Interviewer: What is the target, and where does the binder sit on it?

Designer: The target is rabbit interleukin-4, an immune cytokine. The site is mostly helical, with leucines and aromatic side chains set among arginines and a lysine. A 66-residue minibinder lies against it, using its first and second helices. Every structure we discuss, and every effect on binding, is predicted by computation rather than measured.

Interviewer: The target sequence is: RRGDIILPEVIKTLNILTERKTPCTKLMIADALAVPKNTTEREAVCRAATALRQFYLHHKVSWCFKEHGELGDLRLLRGLDRNLCSMAKLSNCPGKEARQTTLEDFLDRLKTAMQEKYSKRQS

The starting binder is: PTFLEEAKESLREVLRHMKAAGELSPEKEAETREFFAQLLADAREMAGLDPAEGEADADELFEELQ

The two are predicted to dock like this:
């Protein structure tokens, strides 16, 4: 159905972004993937989308991608945000905890989670 | 400053750099304007404001650039 193409597209976007080797992936993002074990999948996905949105709207991030990357990478981050919200059917889930990690670590962990989700749909 | 104002200032600086670098052909400008409108709508939504005004925000940034 309409959801059948969103998860593959999310994984494709994550593959592209995690293969980038720019200094911009070393910038810090709120570690919204570090959620309590009783957090629903929908809420976890929505929190990840919100963290990405806060990241790509942040002053230092826009500048870094202009200087060392391409604005196309910001489009990919926004597209990822929108697709995650569509999957979760929720759009604004800010976390209270402000622990940070690198974008690179965040995207790697998100990719792993989405690949596991995709594998479960196949079985 | 508000989250929206910080986002506007950040994109304003990006535009100044793109113009100084000669990167704003008419086609690139249209693409960038559309994208910035989307970013500003996102920033408005996060700030509890009307995201429909994001397009006007982007137009303002580009008018300032001219």
């Amino acid at each position: 159905r309409r959801g059948d193409i969103i998860l593959p597209e999310v994984i494709k976007t994550l593959n592209i972004l995690t293969e980038r080797k720019t200094p911009c992936t070393k910038l810090m993002i709120a570690d919204a993937l570090a959620v309590p074990k009783n957090t629903t999948e929908r809420e976890a996905v929505c929190r990840a989308a919100t963290a990405l949105r806060q990241f790509y709207l942040h002053h230092k991030v826009s500048w870094c991608f202009k200087e060392h990357g391409e604005l196309g990478d910001l489009r990919l981050l926004r597209g990822l945000d929108r697709n995650l919200c569509s999957m979760a059917k929720l759009s604004n889930c800010p976390g209270k905890e402000a622990r940070q990690t690198t974008l690179e670590d965040f995207l790697d962990r998100l990719k792993t989670a989405m690949q596991e989700k995709y594998s479960k749909r196949q079985s | 400053p508000t989250f929206l104002e910080e986002a506007k200032e950040s994109l304003r600086e990006v535009l100044r750099h793109m113009k100084a670098a000669g990167e704003l052909s008419p086609e690139k400008e249209a693409e960038t304007r559309e994208f910035f409108a989307q970013l500003l709508a996102d920033a408005r939504e996060m700030a509890g404001l009307d995201p429909a005004e994001g397009e006007a925000d982007a137009d303002e940034l580009f008018e300032e650039l001219q």

Each variant is made from, and compared with, the incumbent, meaning the best design so far. What happens with tryptophan in place of the binder's Met18?

Designer: Predicted binding is about the same. Met18, in the first helix, rests against the target's Lys66 and Leu71. Tryptophan keeps Leu71, reaches Gly69 and hydrogen bonds to the Phe65 backbone, but the binder's Glu23 loses its salt bridge to Lys66. The gains and losses may cancel, and Met18 stays.

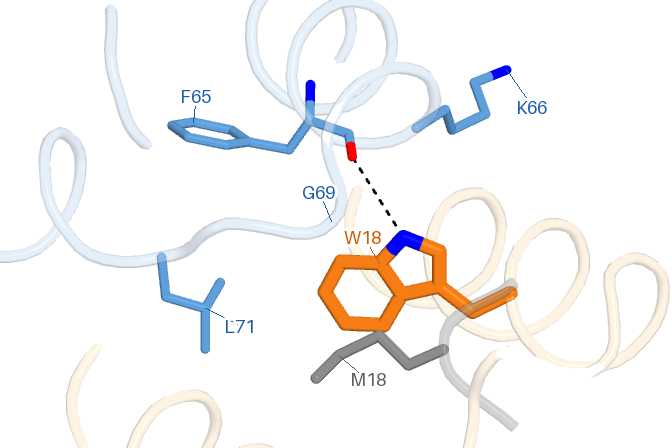
Tryptophan (orange) in place of binder Met18 (gray), with target residues Phe65, Lys66, Gly69 and Leu71 in blue. In every panel, a dashed line is a polar contact in that particular model; the text goes by what most predictions agree on, which may be fewer bonds.

Interviewer: And aspartate in place of Gln38, in the binder's second helix?

Designer: It makes little difference to predicted binding. Glutamine hydrogen bonds to the target's Arg78, whereas aspartate forms a salt bridge with it, and both lie against its side chain. One polar partner seems to serve as well as the other, so the incumbent stands.

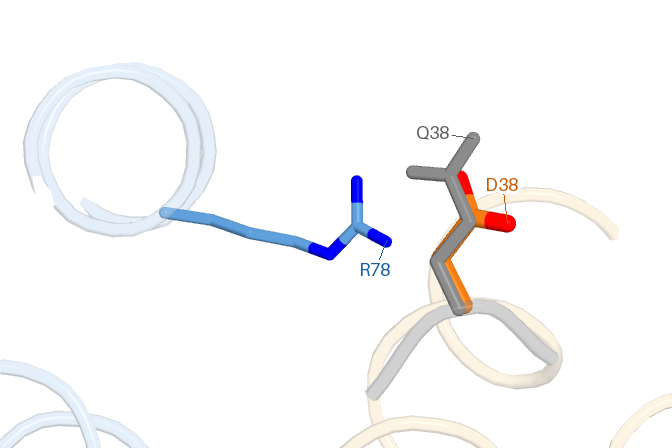
Aspartate in place of binder Gln38, with target Arg78.

Interviewer: What about tyrosine in place of Phe3, in the binder's first helix?

Designer: That is predicted to impair binding, so Phe3 remains. Phenylalanine touches the target's Leu57, while tyrosine lies against Gln54 and hydrogen bonds to it. Farther away, the binder's Met18 loses the target's Leu71, and contacts with Arg75 and Arg78 drop out. Accommodating the hydroxyl may shift the binder at a cost that new contacts don't repay.

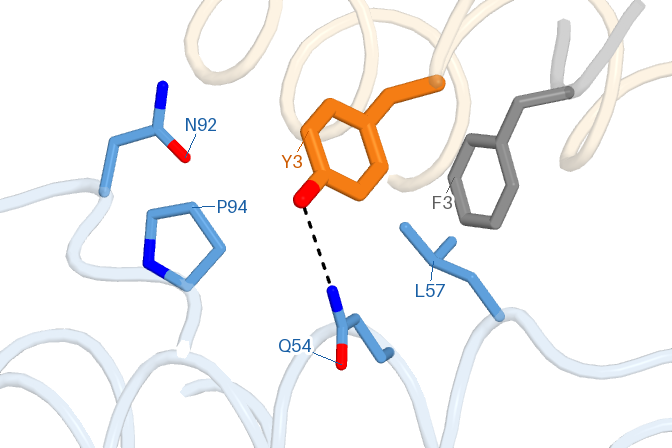
Tyrosine in place of binder Phe3, with target Gln54, Leu57, Asn92 and Pro94.

Interviewer: In the same helix, what does valine in place of His17 do?

Designer: The variant is a comparable predicted binder and isn't kept. Histidine touches the target's Trp63 and Lys66, but the smaller valine reaches only Trp63. A new salt bridge between the binder's Glu31 and the target's Arg75 may compensate.

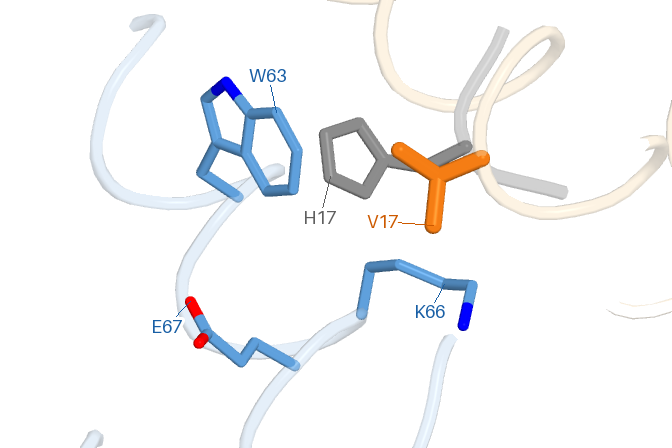
Valine in place of binder His17, with target Trp63, Lys66 and Glu67.

Interviewer: And glutamine in place of that Glu31, in the second helix?

Designer: Predicted binding hardly moves. This residue hydrogen bonds to the target's Arg75 through its backbone, which glutamine does too. That probably explains why the charge is dispensable. Glu31 stays.

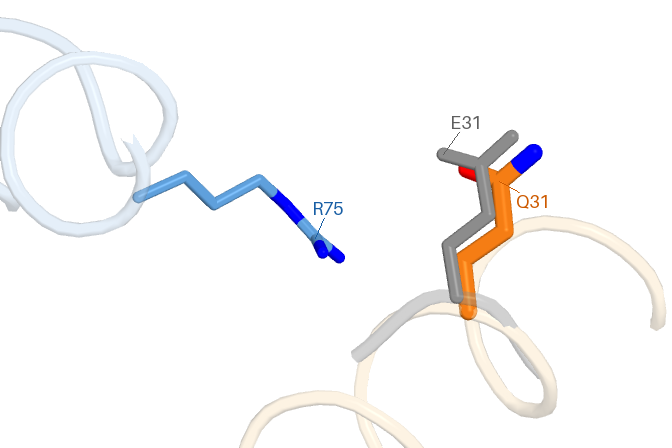
Glutamine in place of binder Glu31, with target Arg75.

Interviewer: One helical turn along, what about tyrosine in place of Phe35?

Designer: This variant is predicted to bind far more weakly and is set aside. Phe35 lies against the target's Leu74 and Arg75. With tyrosine, the binder can't be placed reliably, so there are no new contacts to interpret. Possibly the hydroxyl adds bulk and polarity where neither fits.

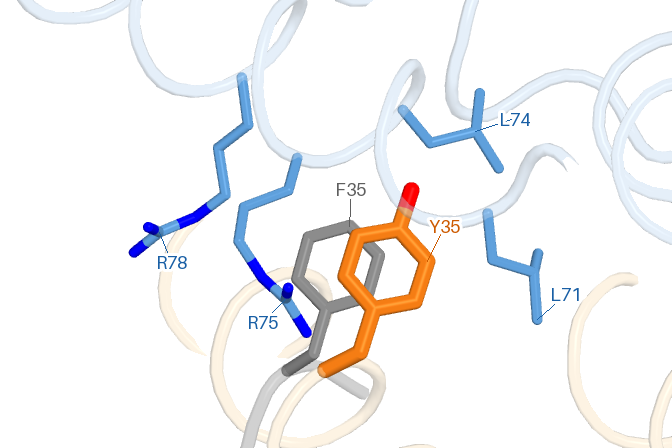
Tyrosine in place of binder Phe35, with target Leu71, Leu74, Arg75 and Arg78.

Interviewer: And leucine in place of Phe35?

Designer: Leucine is predicted to improve binding, and this variant becomes the incumbent. The side chain still meets the target's Arg75 but now touches Leu71 instead of Leu74. Taken with the tyrosine result, this suggests that a compact hydrophobic group fits beside these leucines more comfortably than an aromatic ring.

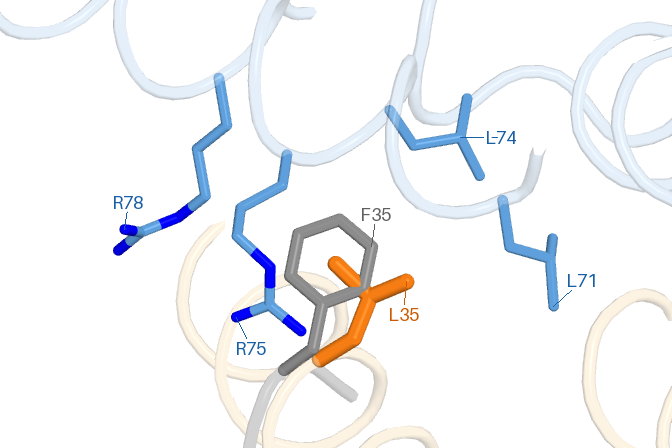
Leucine in place of binder Phe35, with target Leu71, Leu74, Arg75 and Arg78.

Interviewer: What comes of glutamate in place of Met46, also in the binder's second helix?

Designer: Predicted binding is essentially unchanged. Methionine spans the target's Arg53, Gln54 and Leu57. Glutamate touches only Arg53, though it adds a salt bridge there, and the binder's neighboring Glu45 loses its bridge to the target's Arg82. The new charge pair seems merely to offset what is lost, so Met46 remains.

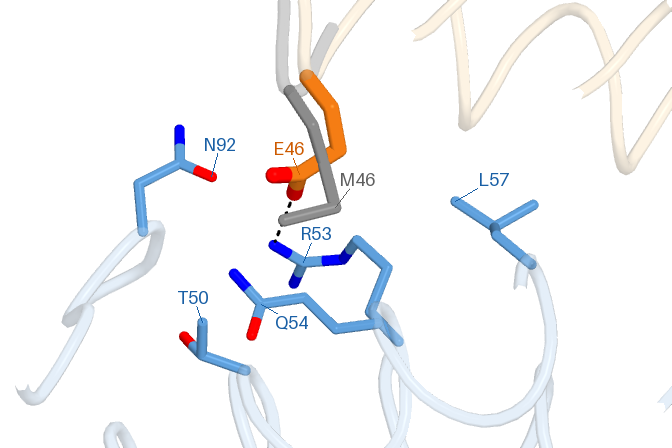
Glutamate in place of binder Met46, with target Arg53, Gln54 and Leu57.

Interviewer: How does isoleucine in place of the binder's Phe3 fare?

Designer: It is predicted to bind about as tightly, and isn't adopted. Isoleucine only grazes the target's Leu57, where phenylalanine makes fuller contact. Close packing from this position therefore looks optional, and losing it is unlikely to be the whole explanation for tyrosine.

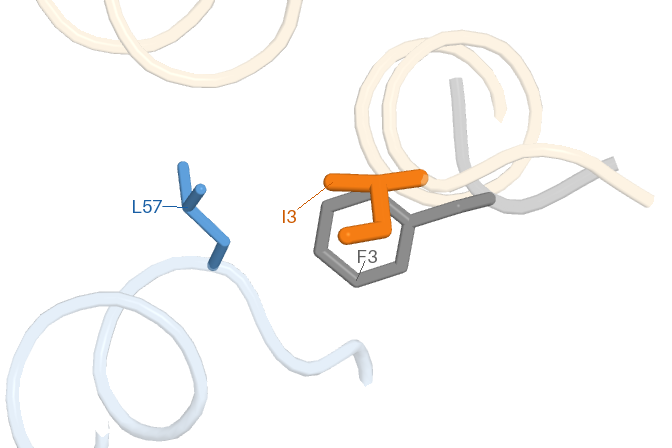
Isoleucine in place of binder Phe3, with target Leu57.

Interviewer: What about aspartate in place of the binder's Met18?

Designer: That is a far poorer predicted binder, and the incumbent stands. Aspartate forms a salt bridge with the target's Lys66 but gives up Leu71, which the binder's Leu35 also loses. Methionine and tryptophan both reach that leucine, so covering it with a hydrophobic side chain appears to matter more than adding a charge pair.

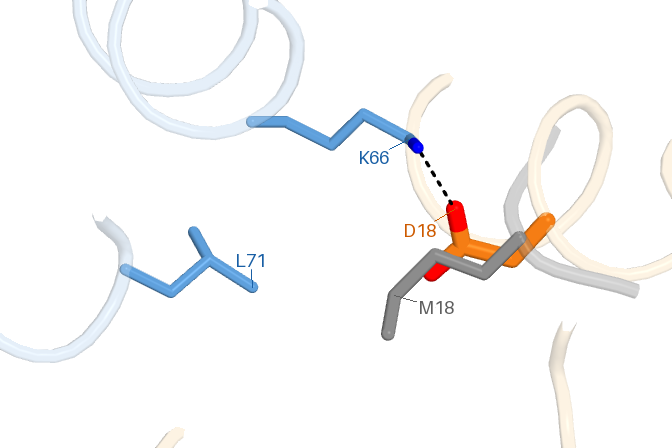
Aspartate in place of binder Met18, with target Lys66 and Leu71.

Interviewer: And tryptophan in place of Glu45, in the binder's second helix?

Designer: There is no clear change in predicted binding. The salt bridge to the target's Arg82 gives way to contacts with Arg53, Ser91 and Asn92. Meanwhile the binder's Met46 comes off the target's Gln54 and Leu57, so the large ring may simply trade one patch for another. Glu45 is retained.

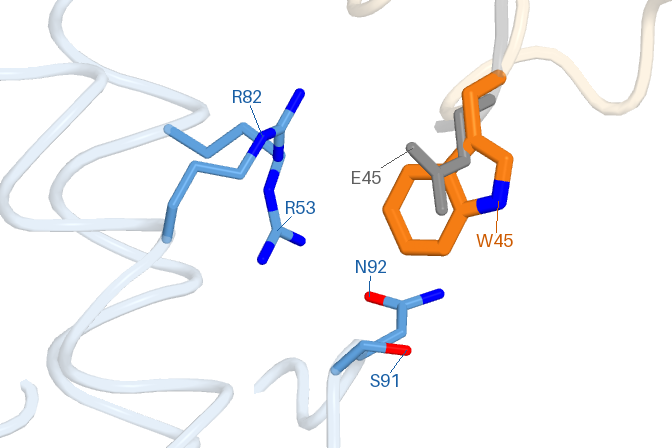
Tryptophan in place of binder Glu45, with target Arg53, Arg82, Ser91 and Asn92.

Interviewer: In the loop between those binder helices, what does tyrosine in place of Glu23 do?

Designer: The mutation is predicted to impair binding severely, so Glu23 stays. Tyrosine leans on the target's Lys66 but can't reproduce glutamate's salt bridge, and the binder's Ser10 loses its hydrogen bond to the backbone of the target's His59. A negative charge may suit this loop. Yet the same bridge disappears without penalty in the Trp18 variant, so its loss doesn't fully explain the drop.

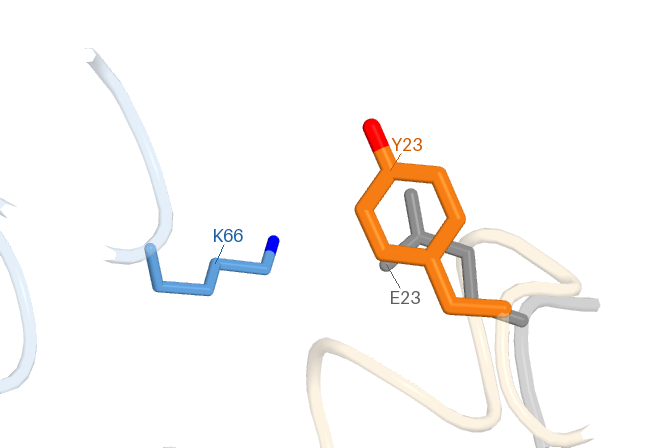
Tyrosine in place of binder Glu23, with target Lys66.

Interviewer: What happens with methionine in place of the binder's Phe3?

Designer: Predicted binding stays level, and the incumbent is unchanged. Methionine touches the target's Leu57 as phenylalanine does, consistent with a position that accepts various nonpolar side chains. The bridge from the binder's Glu23 to the target's Lys66 is again lost at no evident cost.

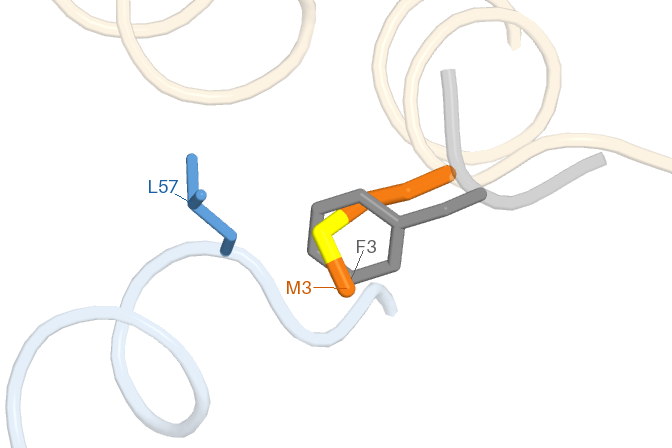
Methionine in place of binder Phe3, with target Leu57.

Interviewer: And serine in place of the binder's His17?

Designer: This variant is predicted to bind more tightly and takes over as the incumbent, with Leu35 carried along. Before the mutation, histidine touches the target's Trp63 and Lys66 and hydrogen bonds to Glu67. Serine preserves all of that and adds a hydrogen bond to Lys66. Since valine brings no gain in the starting design, the benefit may come from the hydroxyl more than from smaller size alone.

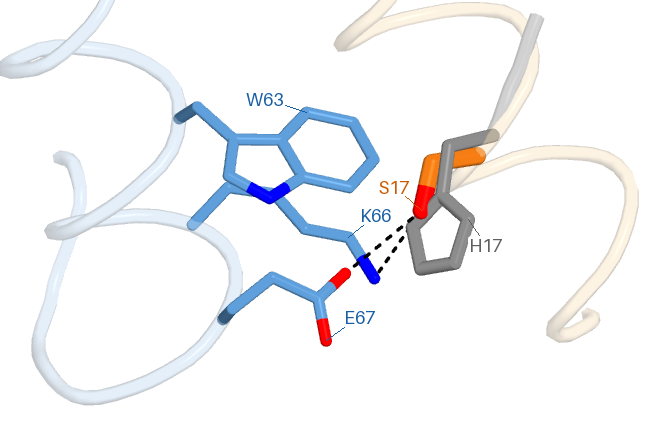
Serine in place of binder His17, with target Trp63, Lys66 and Glu67.

Interviewer: What about phenylalanine in place of Ala7, in the binder's first helix?

Designer: It gives a better predicted binder, which becomes the incumbent. Alanine has no consistent contact with the target, whereas the ring reaches Leu57. Elsewhere, the binder's Gln38 gains a hydrogen bond to the target's Arg75, although its Ser10 loses hydrogen bonds and its Leu39 leaves Leu57. Burying more of that leucine's hydrophobic surface plausibly outweighs those losses.

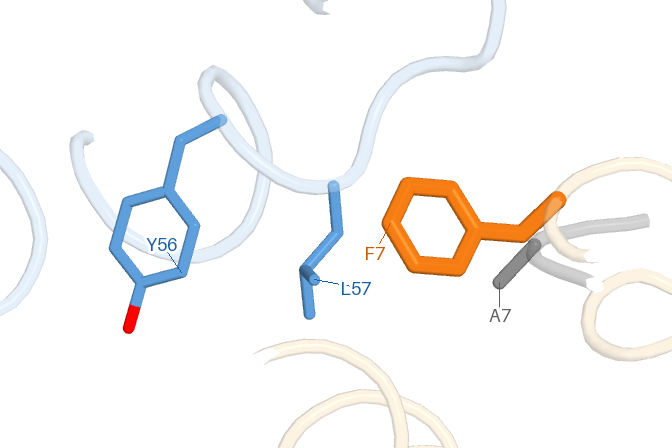
Phenylalanine in place of binder Ala7, with target Tyr56 and Leu57.

Interviewer: Which design is best overall?

Designer: The one combining Phe7, Ser17 and Leu35. It is a far better predicted binder than the starting design, and its interface is modelled with confidence.

Its sequence is: PTFLEEFKESLREVLRSMKAAGELSPEKEAETRELFAQLLADAREMAGLDPAEGEADADELFEELQ

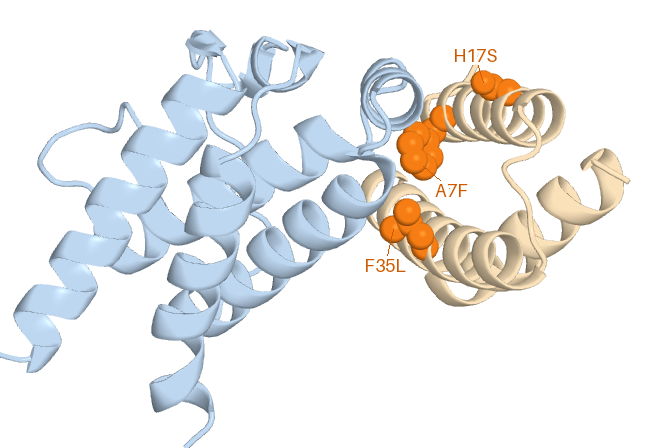
The final complex, with the target pale blue, the binder pale orange and the mutated side chains Phe7, Ser17 and Leu35 as orange spheres.

Interviewer: So what does this target want from a binder?

Designer: The predictions favor hydrophobic cover for the target's leucines. Its Leu57 is met by the binder's Phe3, Phe7, Ala43 and Met46, with a large ring preferred over alanine at position 7 and several nonpolar choices accepted at position 3. Around the target's Leu71 and Leu74, they favor a long hydrophobic side chain at binder position 18 and a compact one at 35.

Near the target's Lys66, they favor a small hydrogen-bonding residue at binder position 17 and keeping glutamate at 23. The binder's Asp42 also engages the target's Tyr56, Arg78 and Arg82, though no variant tests its importance.

The predictions argue against tyrosine at binder positions 3, 23 and 35, and against aspartate at 18. And although the site is rich in positive charge, none of the acidic residues introduced here improves predicted binding. Each new salt bridge has to be weighed against the packing or hydrogen bond it replaces.